The target was the BppU N-terminal domain-containing protein: MASISNLFVDQGSDFNITVSLTDATDSALNLASTTFLGQVRKSHGSNTVKATFNTSNDGVGGNLTLNLTDTQTAALESGRYVYDVIQTASDGIKTRLIEGQLIVTPSVSRS

The starting minibinder was: DDFDFDFDEFFALLRSRSADSVADFLRKQENEYRSSSSDYSGYDYDLKASLDDARDTFTVIQRARFVLNDIRITITQIVKFRL

Predicted starting complex, target first:
């Protein structure tokens, strides 16, 4: 079962969020041998990926960063999308870590 | 599949300059999406909005915390909406 969170993107601006992963004792999980894939689509059934999150992590700190550059957010039409993030553990087990809507608002200061 | 975000209502609330109304709208959108997706167990969600009148900018801070397979997942976003 995935965690659900709606995320907001200001079109044309950098998007950055931090996802903190800890164990039951609130100790940070070591992310060093794990990978993450995050994709944005118009709907769950769409075969078209509208954007792919840039991912990085701080290893033993347990923090995953999800990023879209200003160029990526400028290329997304304003509107409502869906996303998920799939973690691949060091043993190859895949887990849908988070999912939700991605809300891209139009920027007044385009150009 | 066709759950949609009401941009017209959202922008009308931003123009009303009421941080409480913007926060209530965004919380409602989160809750409606979650009920269509059916899992509230281990979930904690908080959203705050504030308006900087001098800059015509709303700042929204949201935090979601979940437990999935004994992993605690905390998501924090700070986002700004300019009028």
């Amino acid at each position: 079962m995935a965690s659900i969170s709606n995320l907001f993107v200001d079109q044309g601006s950098d998007f950055n969020i931090t996802v903190s992963l800890t164990d039951a004792t609130d100790s940070a999980l070591n992310l060093a041998s794990t990978t993450f894939l995050g994709q944005v689509r118009k709907s769950h059934g769409s075969n078209t990926v509208k954007a792919t999150f840039n991912t990085s992590n701080d290893g033993v700190g347990g923090n995953l960063t999800l990023n879209l550059t200003d160029t990526q957010t400028a290329a997304l039409e304003s509107g409502r999308y869906v996303y998920d993030v799939i973690q691949t553990a060091s043993d190859g087990i895949k887990t849908r870590l988070i999912e939700g809507q991605l809300i891209v608002t139009p920027s007044v200061s385009r150009s | 599949d066709d759950f949609d975000f009401d941009f017209d209502e959202f922008f009308a609330l931003l123009r009303s300059r009421s941080a409480d109304s913007v926060a209530d709208f965004l919380r409602k959108q989160e809750n409606e999406y979650r009920s269509s997706s059916s899992d509230y167990s281990g979930y904690d969600y908080d959203l705050k909005a504030s308006l900087d009148d001098a800059r015509d900018t709303f700042t929204v801070i949201q935090r979601a915390r979940f437990v999935l397979n004994d992993i605690r997942i905390t998501i924090t976003q700070i986002v700004k909406f300019r009028l």

Binding was never measured, and every structure and outcome described here was a computed prediction.

## Round 1: Glu30

The first swap put aspartate in place of Glu30, which hydrogen-bonded from the binder's second helix to the side chain and backbone of target Asn6. Note that the swap was expected to leave the complex essentially unchanged, so the starting design remained the current lead. The shorter aspartate only grazed Asn6, suggesting that glutamate's bonds had contributed little.

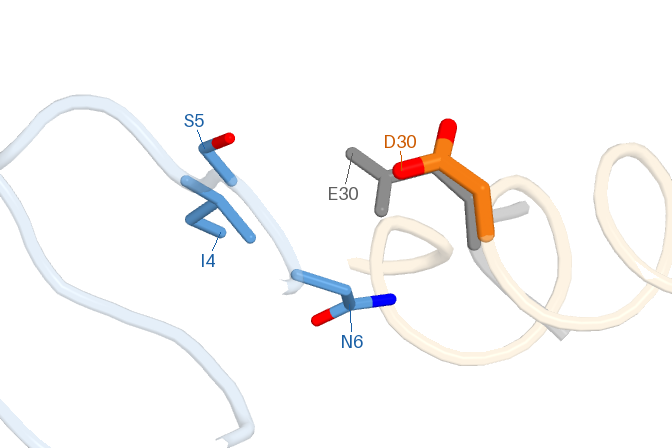
Aspartate in place of binder Glu30 beside target Ile4, Ser5 and Asn6, with the old side chain gray, the new one orange and target residues blue. Here and below, any dashes link polar atoms that lie close in one sampled model; the text goes by what most predictions agree on, which may be fewer bonds.

## Round 2: Glu30 and Asp70

Aspartate in place of Glu30 was now combined with phenylalanine in place of Asp70, a binder loop residue that brushed target Thr22, Asp23 and Ala24. The pair was likely a severe setback and was dropped. The variant could not be placed reliably on the target. Since Asp30 alone had been neutral, suspicion fell on the bulky Phe70 or on the combination.

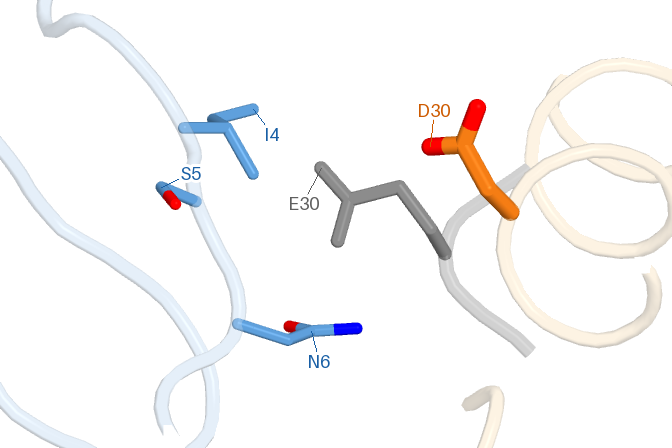
Aspartate in place of binder Glu30 near target Ile4, Ser5 and Asn6, with the variant overlaid on the earlier pose.

## Round 3: Glu30 and Lys80

The binder received glutamine in place of Glu30, the partner of target Asn6, and phenylalanine in place of Lys80, a third-strand residue that skimmed target Asp10. For this variant, predicted affinity rose, and it became the current lead.

Gln30 kept the bonds to target Asn6 and added one to the backbone of target Ile4, plausibly because an amide can donate hydrogen bonds as well as accept them. Phe80 found no lasting partner. The contacts pointed toward glutamine, but neither swap was tested alone.

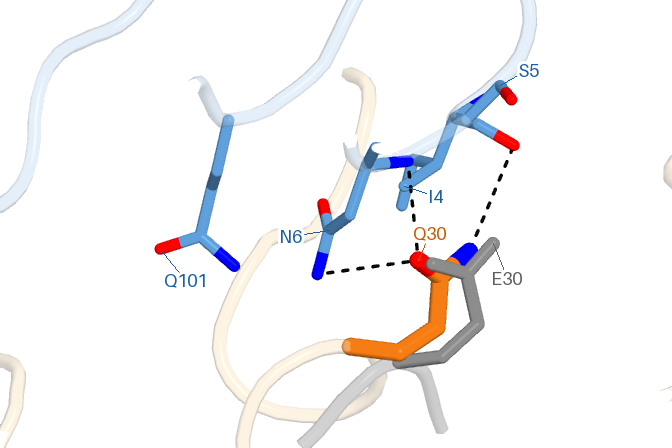
Glutamine in place of binder Glu30, with target Ile4, Ser5, Asn6 and Gln101.

## Round 4: Ser38

Methionine went in place of Ser38, a binder loop residue in faint contact with target Met1. This swap was expected to strengthen the complex, and it was carried forward. Met38 lay against target Ile4, Arg96, Leu97, Ile98 and Glu99. Its long, flexible, nonpolar side chain probably covered a partly hydrophobic patch that serine could not reach.

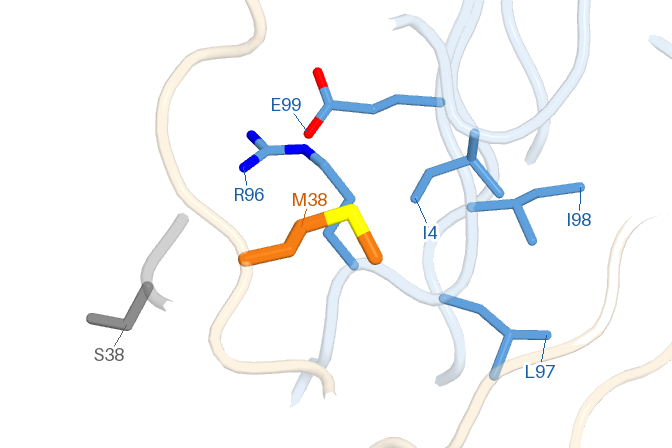
Methionine in place of binder Ser38, with target Ile4 and Arg96 through Glu99, and the old binder overlaid on the new pose.

## Round 5: Met38 and Ile71

This round put leucine in place of the newly seated Met38 and threonine in place of Ile71, which rested on target Leu21 and Leu29 from the binder's third strand. Together they were likely a setback, and neither was kept. Thr71 retained both neighbors, whereas Leu38 had no stable hold on the target. Branched leucine may have lacked methionine's reach, although a polar threonine between leucines could also have been costly.

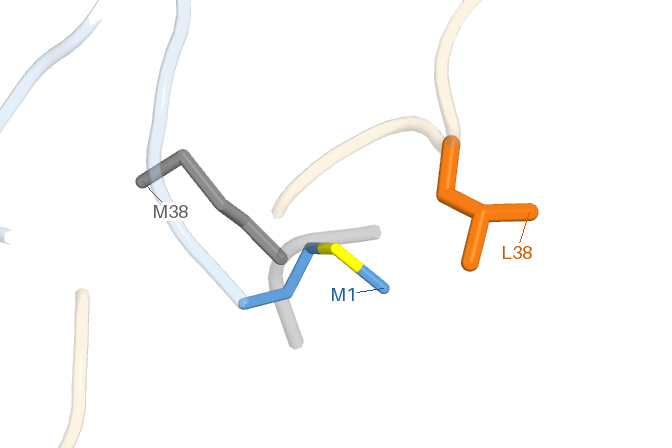
Leucine in place of binder Met38, with target Met1, and the old binder overlaid on the new pose.

## Round 6: Phe3 and Asp4

The binder's opening loop took histidine in place of Phe3 and glutamate in place of Asp4. Both old residues brushed target Arg80, and Phe3 also grazed target Gln101. Predicted affinity stayed about level, so the current lead stood. His3 made a backbone hydrogen bond with target Arg80, while Glu4 only skimmed target Lys42 and Arg80. Packing lost at binder Gln30 and Met38 may have offset any gain.

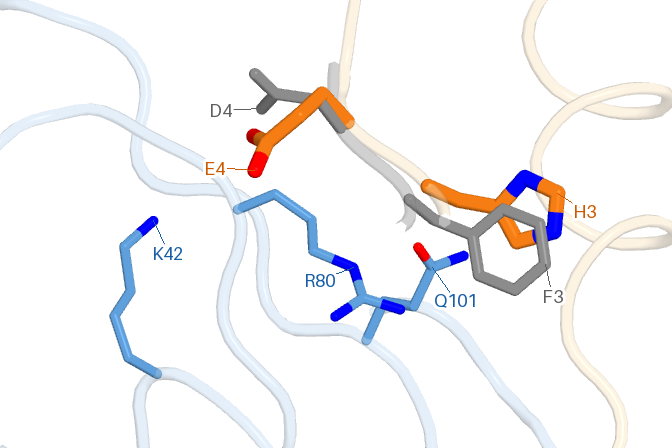
Histidine and glutamate in place of binder Phe3 and Asp4, with target Lys42, Arg80 and Gln101.

## Round 7: Phe3 and Gln77

Lysine in place of the loosely engaged Phe3 came with tyrosine in place of Gln77. From the binder's third strand, Gln77 had bonded to the backbone of target Phe8 and leaned on target Phe8 and Ile17. The pair was expected to weaken the complex greatly and was discarded.

Tyr77 bonded to the target backbone at Asn6 and Phe8, but binder Gln62 lost its hold on those same residues, perhaps crowded by the ring. Lys3 brought a positive charge near target Arg80. Either swap could have been responsible.

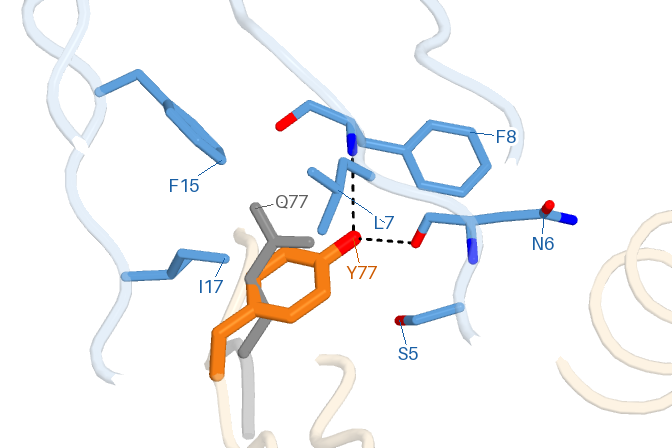
Tyrosine in place of binder Gln77, with target Asn6, Leu7, Phe8 and Ile17.

## Round 8: Phe5

Leucine was tried in place of Phe5, a binder loop residue lying against target Ile103. It was likely a setback, and phenylalanine stayed. Leu5 still met Ile103, so the contacts offered no clear explanation, though a broad ring may have covered that surface better.

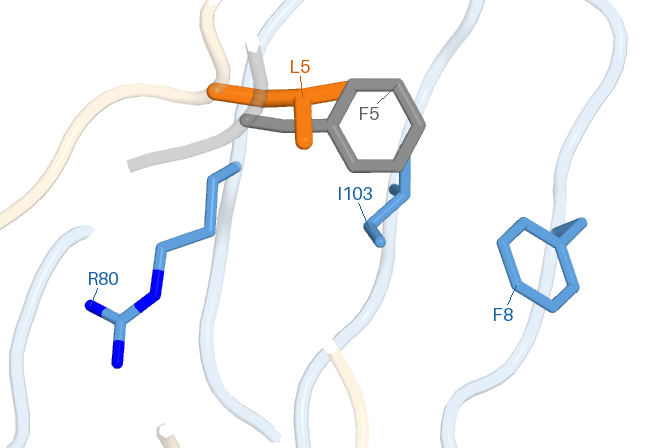
Leucine in place of binder Phe5, with target Phe8, Arg80 and Ile103.

## Round 9: Phe11 and Gln62

Tyrosine went in place of Phe11, which met target Pro106 from the binder's first helix, and methionine in place of Gln62, a second-strand residue that touched target Phe8 and bonded to the backbone of target Asn6. For this variant, predicted affinity stayed roughly level with the current lead, which was retained. Tyr11 loosened its contact with the proline, and Met62 kept the packing without the hydrogen bond. Neither lost interaction seemed essential, though a new contact between binder Phe5 and target Phe8 may have compensated.

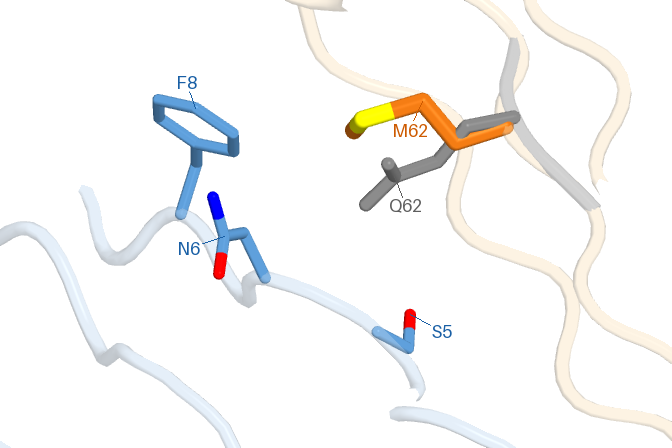
Methionine in place of binder Gln62, with target Ser5, Asn6 and Phe8.

## Round 10: Tyr43

The next swap put tryptophan in place of Tyr43, a binder loop residue that rested on target Ile4 and bonded to the target backbone at Ser3 and Ile4. Tryptophan was expected to weaken the complex and was not adopted. Only its bond to Ile4 remained, and binder Gln30 also lost its bonds to target Ser3. The larger ring probably disturbed a shared network along the target's N-terminus.

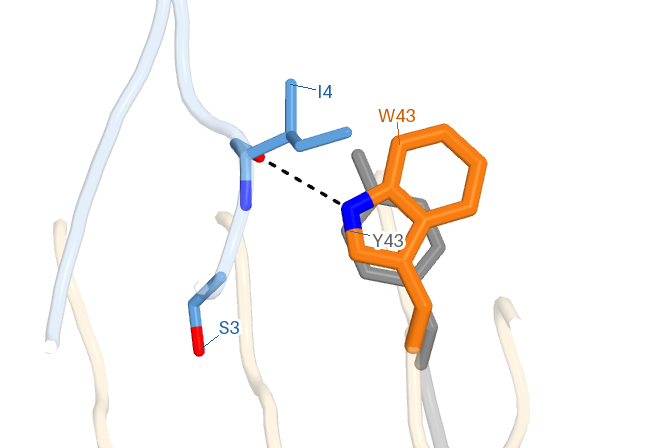
Tryptophan in place of binder Tyr43, with target Ser3 and Ile4.

## Round 11: Tyr33

Tryptophan was then tried in place of Tyr33. This binder loop residue nestled among target Ser3, His44, Val82 and Glu99 through Gln101, hydrogen-bonding to His44 and Glu99. The swap was likely a major setback, so tyrosine stayed. Trp33 kept some packing but made neither bond, and binder Gln29 and Gln30 lost bonds too. The site appeared to suit both tyrosine's size and its hydroxyl.

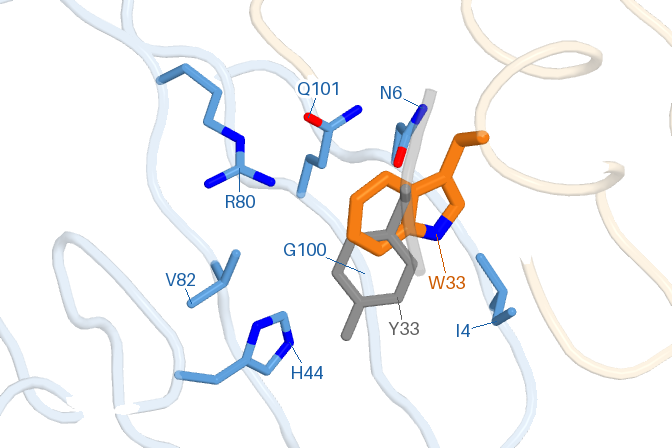
Tryptophan in place of binder Tyr33, with target Ile4, His44, Val82, Gly100 and Gln101.

## Round 12: Phe7

Glutamine went in place of Phe7, which reached from the binder's first helix across target Gly79 and Ile103 through Pro106. Predicted affinity fell relative to the current lead, and the swap was dropped. Gln7 made only glancing contacts there, presumably because a flexible polar side chain could not cover this surface as a flat hydrophobic ring did.

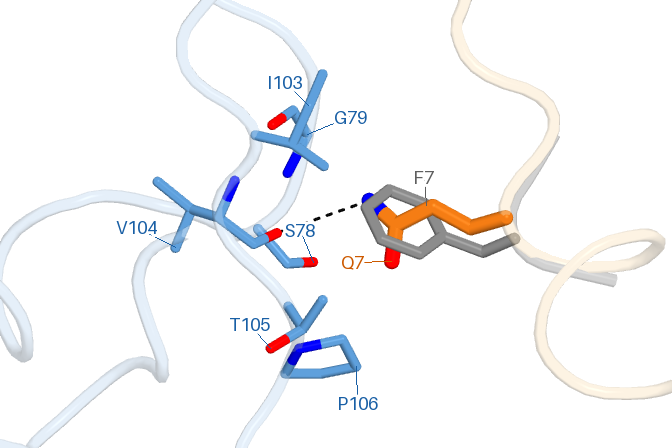
Glutamine in place of binder Phe7, with target Ser78, Gly79 and Ile103 through Pro106.

## Round 13: Phe11

This round put tryptophan in place of binder Phe11, the helix residue resting on target Pro106. Note that the swap was expected to weaken the complex, leaving the current lead as it was. Trp11 scarcely reached the proline. Tyr11 had also loosened that contact, in a pair with no net cost, so tryptophan's bulk was a more plausible cause than the lost contact alone.

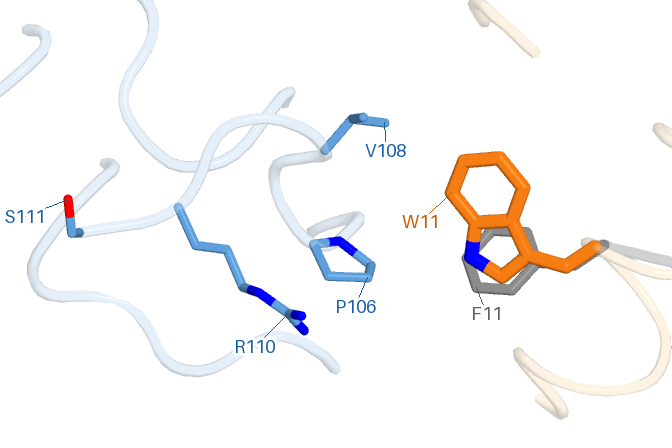
Tryptophan in place of binder Phe11, with target Pro106, Val108, Arg110 and Ser111.

## Round 14: Val79

Alanine went in place of Val79, which sat against target Phe8 in the binder's third strand. The swap was likely an improvement and joined the current lead. Ala79 still touched Phe8, while binder Phe5 gained packing against target Arg80 and binder Glu32 gained backbone hydrogen bonds with target Arg80 and Gln101. Trimming the side chain may have let the binder settle more closely elsewhere.

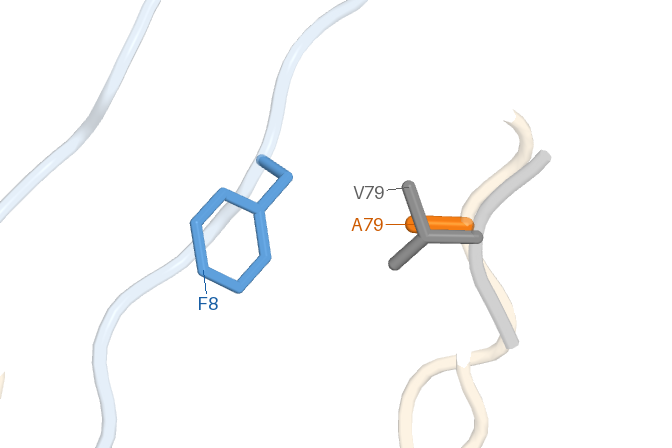
Alanine in place of binder Val79, beside target Phe8.

## Round 15: Ile73

Valine was tried in place of Ile73, which leaned on target Leu97 from the same binder strand. For the valine variant, predicted affinity fell, and isoleucine was retained. Val73 merely brushed target Val19, Ser20, Leu97 and Ile98. Being a carbon smaller, it probably left this hydrophobic site underfilled.

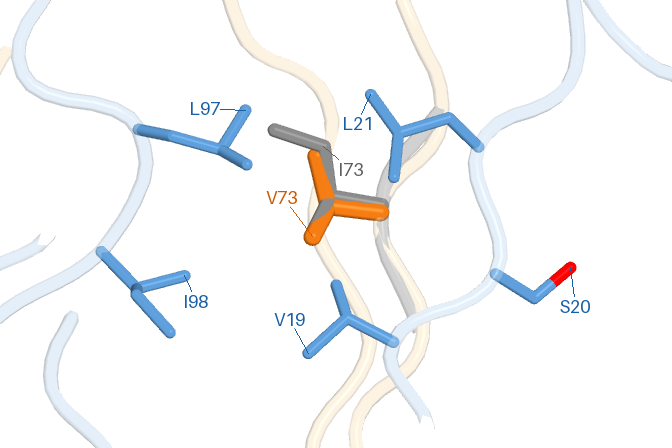
Valine in place of binder Ile73, with target Val19, Ser20, Leu21, Leu97 and Ile98.

## Round 16: Phe3

The binder's opening loop received tyrosine in place of Phe3, then in light contact with target Arg80. This swap was expected to weaken the complex and was set aside. Tyr3 pressed against target Arg80 and Gln101, but binder Gln29 and Glu32 lost hydrogen bonds at that site. The new packing seemed to have displaced more useful interactions.

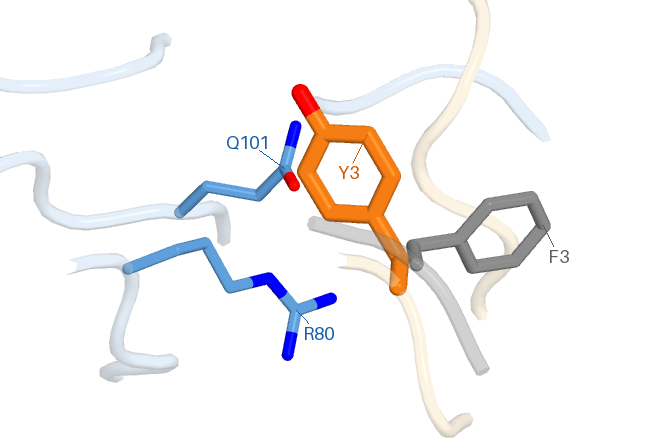
Tyrosine in place of binder Phe3, with target Arg80 and Gln101.

## Round 17: Ser37

Arginine went in place of Ser37, a binder loop residue with no consistent target partner. It was likely a setback, so serine stayed. Arg37 formed a salt bridge with target Glu99 and touched target Ile4 and His44. However, binder Phe7 lost packing and binder Gln29 lost a backbone bond, suggesting that making room for arginine had shifted the rest of the interface.

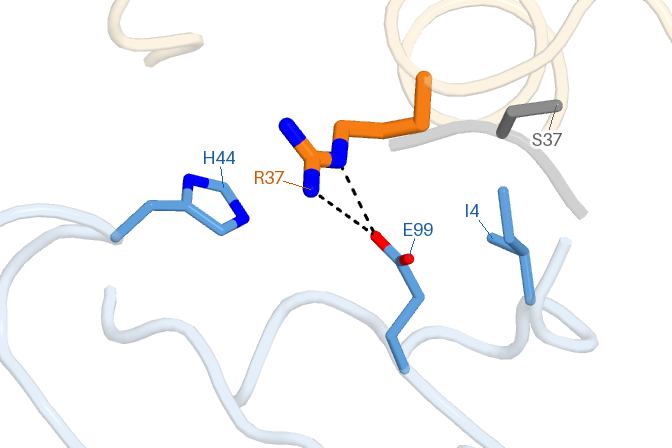
Arginine in place of binder Ser37, with target Ile4, His44 and Glu99, and the old binder overlaid on the new pose.

## Round 18: Phe66 and Gln77

Glutamine went in place of Phe66, which covered target Ile4 and Ile98 from the binder's second strand, and proline in place of Gln77, the partner of target Phe8 and Ile17. Predicted affinity fell sharply, and both swaps were discarded. No reliable bound arrangement emerged. Proline lacks a backbone amide hydrogen and may have disrupted the strand, while glutamine removed a hydrophobic ring, but their effects could not be separated.

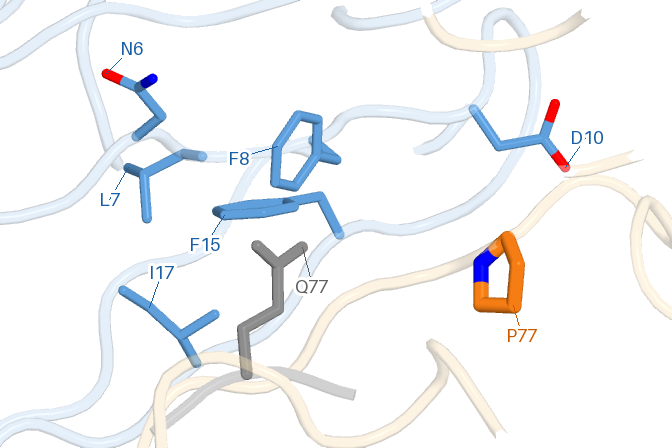
Proline in place of binder Gln77 near target Leu7, Phe8 and Ile17, with the variant overlaid on the earlier pose.

## Round 19: Ile71

Arginine was tried in place of binder Ile71, the strand residue against target Leu21 and Leu29. The swap was expected to weaken the complex and was not kept. Arg71 still touched target Leu29 and hydrogen-bonded to target Gln87, but gave up packing against target Leu21. The polar bond probably could not repay that loss and others at binder Phe7, Gln29 and Glu32.

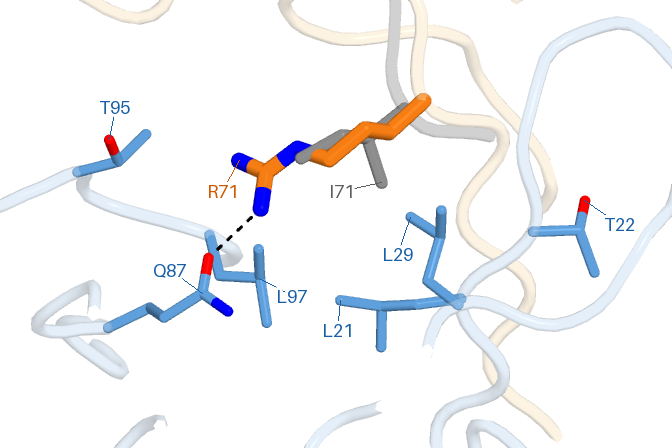
Arginine in place of binder Ile71, with target Leu21, Leu29 and Gln87.

## The resulting design

The best design overall was: DDFDFDFDEFFALLRSRSADSVADFLRKQQNEYRSSSMDYSGYDYDLKASLDDARDTFTVIQRARFVLNDIRITITQIAFFRL

It carried glutamine in place of Glu30, methionine in place of Ser38, alanine in place of Val79 and phenylalanine in place of Lys80. It was predicted to bind far better than the starting design, with a confidently modelled interface.

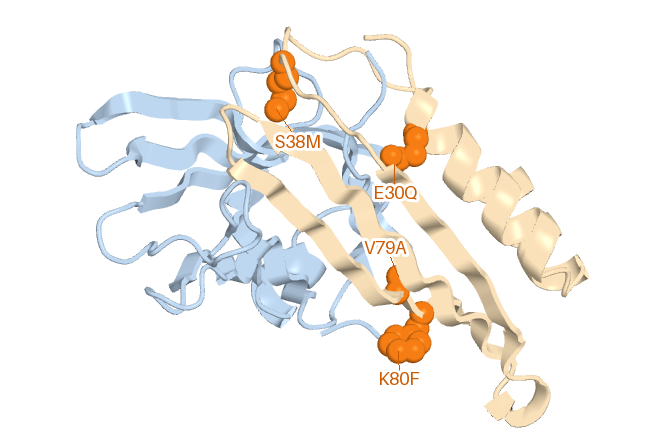
The whole final complex, with the target pale blue, the binder pale orange and side chains that differ from the start as orange spheres.

## What the target wanted

The predictions favored a binder strand paired with the target's own, with binder Arg72 and Thr74 bonding backbone to backbone with target Thr22 and Ser20. Binder Arg65 and Arg72 added salt bridges to target Asp26, although none of these positions was varied. Alongside them, isoleucine suited binder positions 71 and 73, against target Leu21, Leu29 and Leu97. Near target Phe8, the preferred design kept glutamine at binder position 77 and used a small alanine at 79.

Elsewhere on the binder, the predictions favored phenylalanines at 5, 7 and 11 over target Ile103 through Pro106, tyrosine at 33 bonding to target His44 and Glu99, and flexible methionine at 38 between target Ile4 and Leu97. Binder Gln30 and Tyr43 supplied hydrogen bonds to the target's N-terminal backbone.

The predictions disfavored tryptophan at binder positions 11, 33 and 43, smaller or polar replacements at 5, 7 and 73, and arginine at 71. Tyrosine and proline at 77 also called for caution, though each was seen only alongside another swap. As tyrosine at 3 and arginine at 37 illustrated, a new local contact could accompany weaker predicted binding when established contacts elsewhere gave way.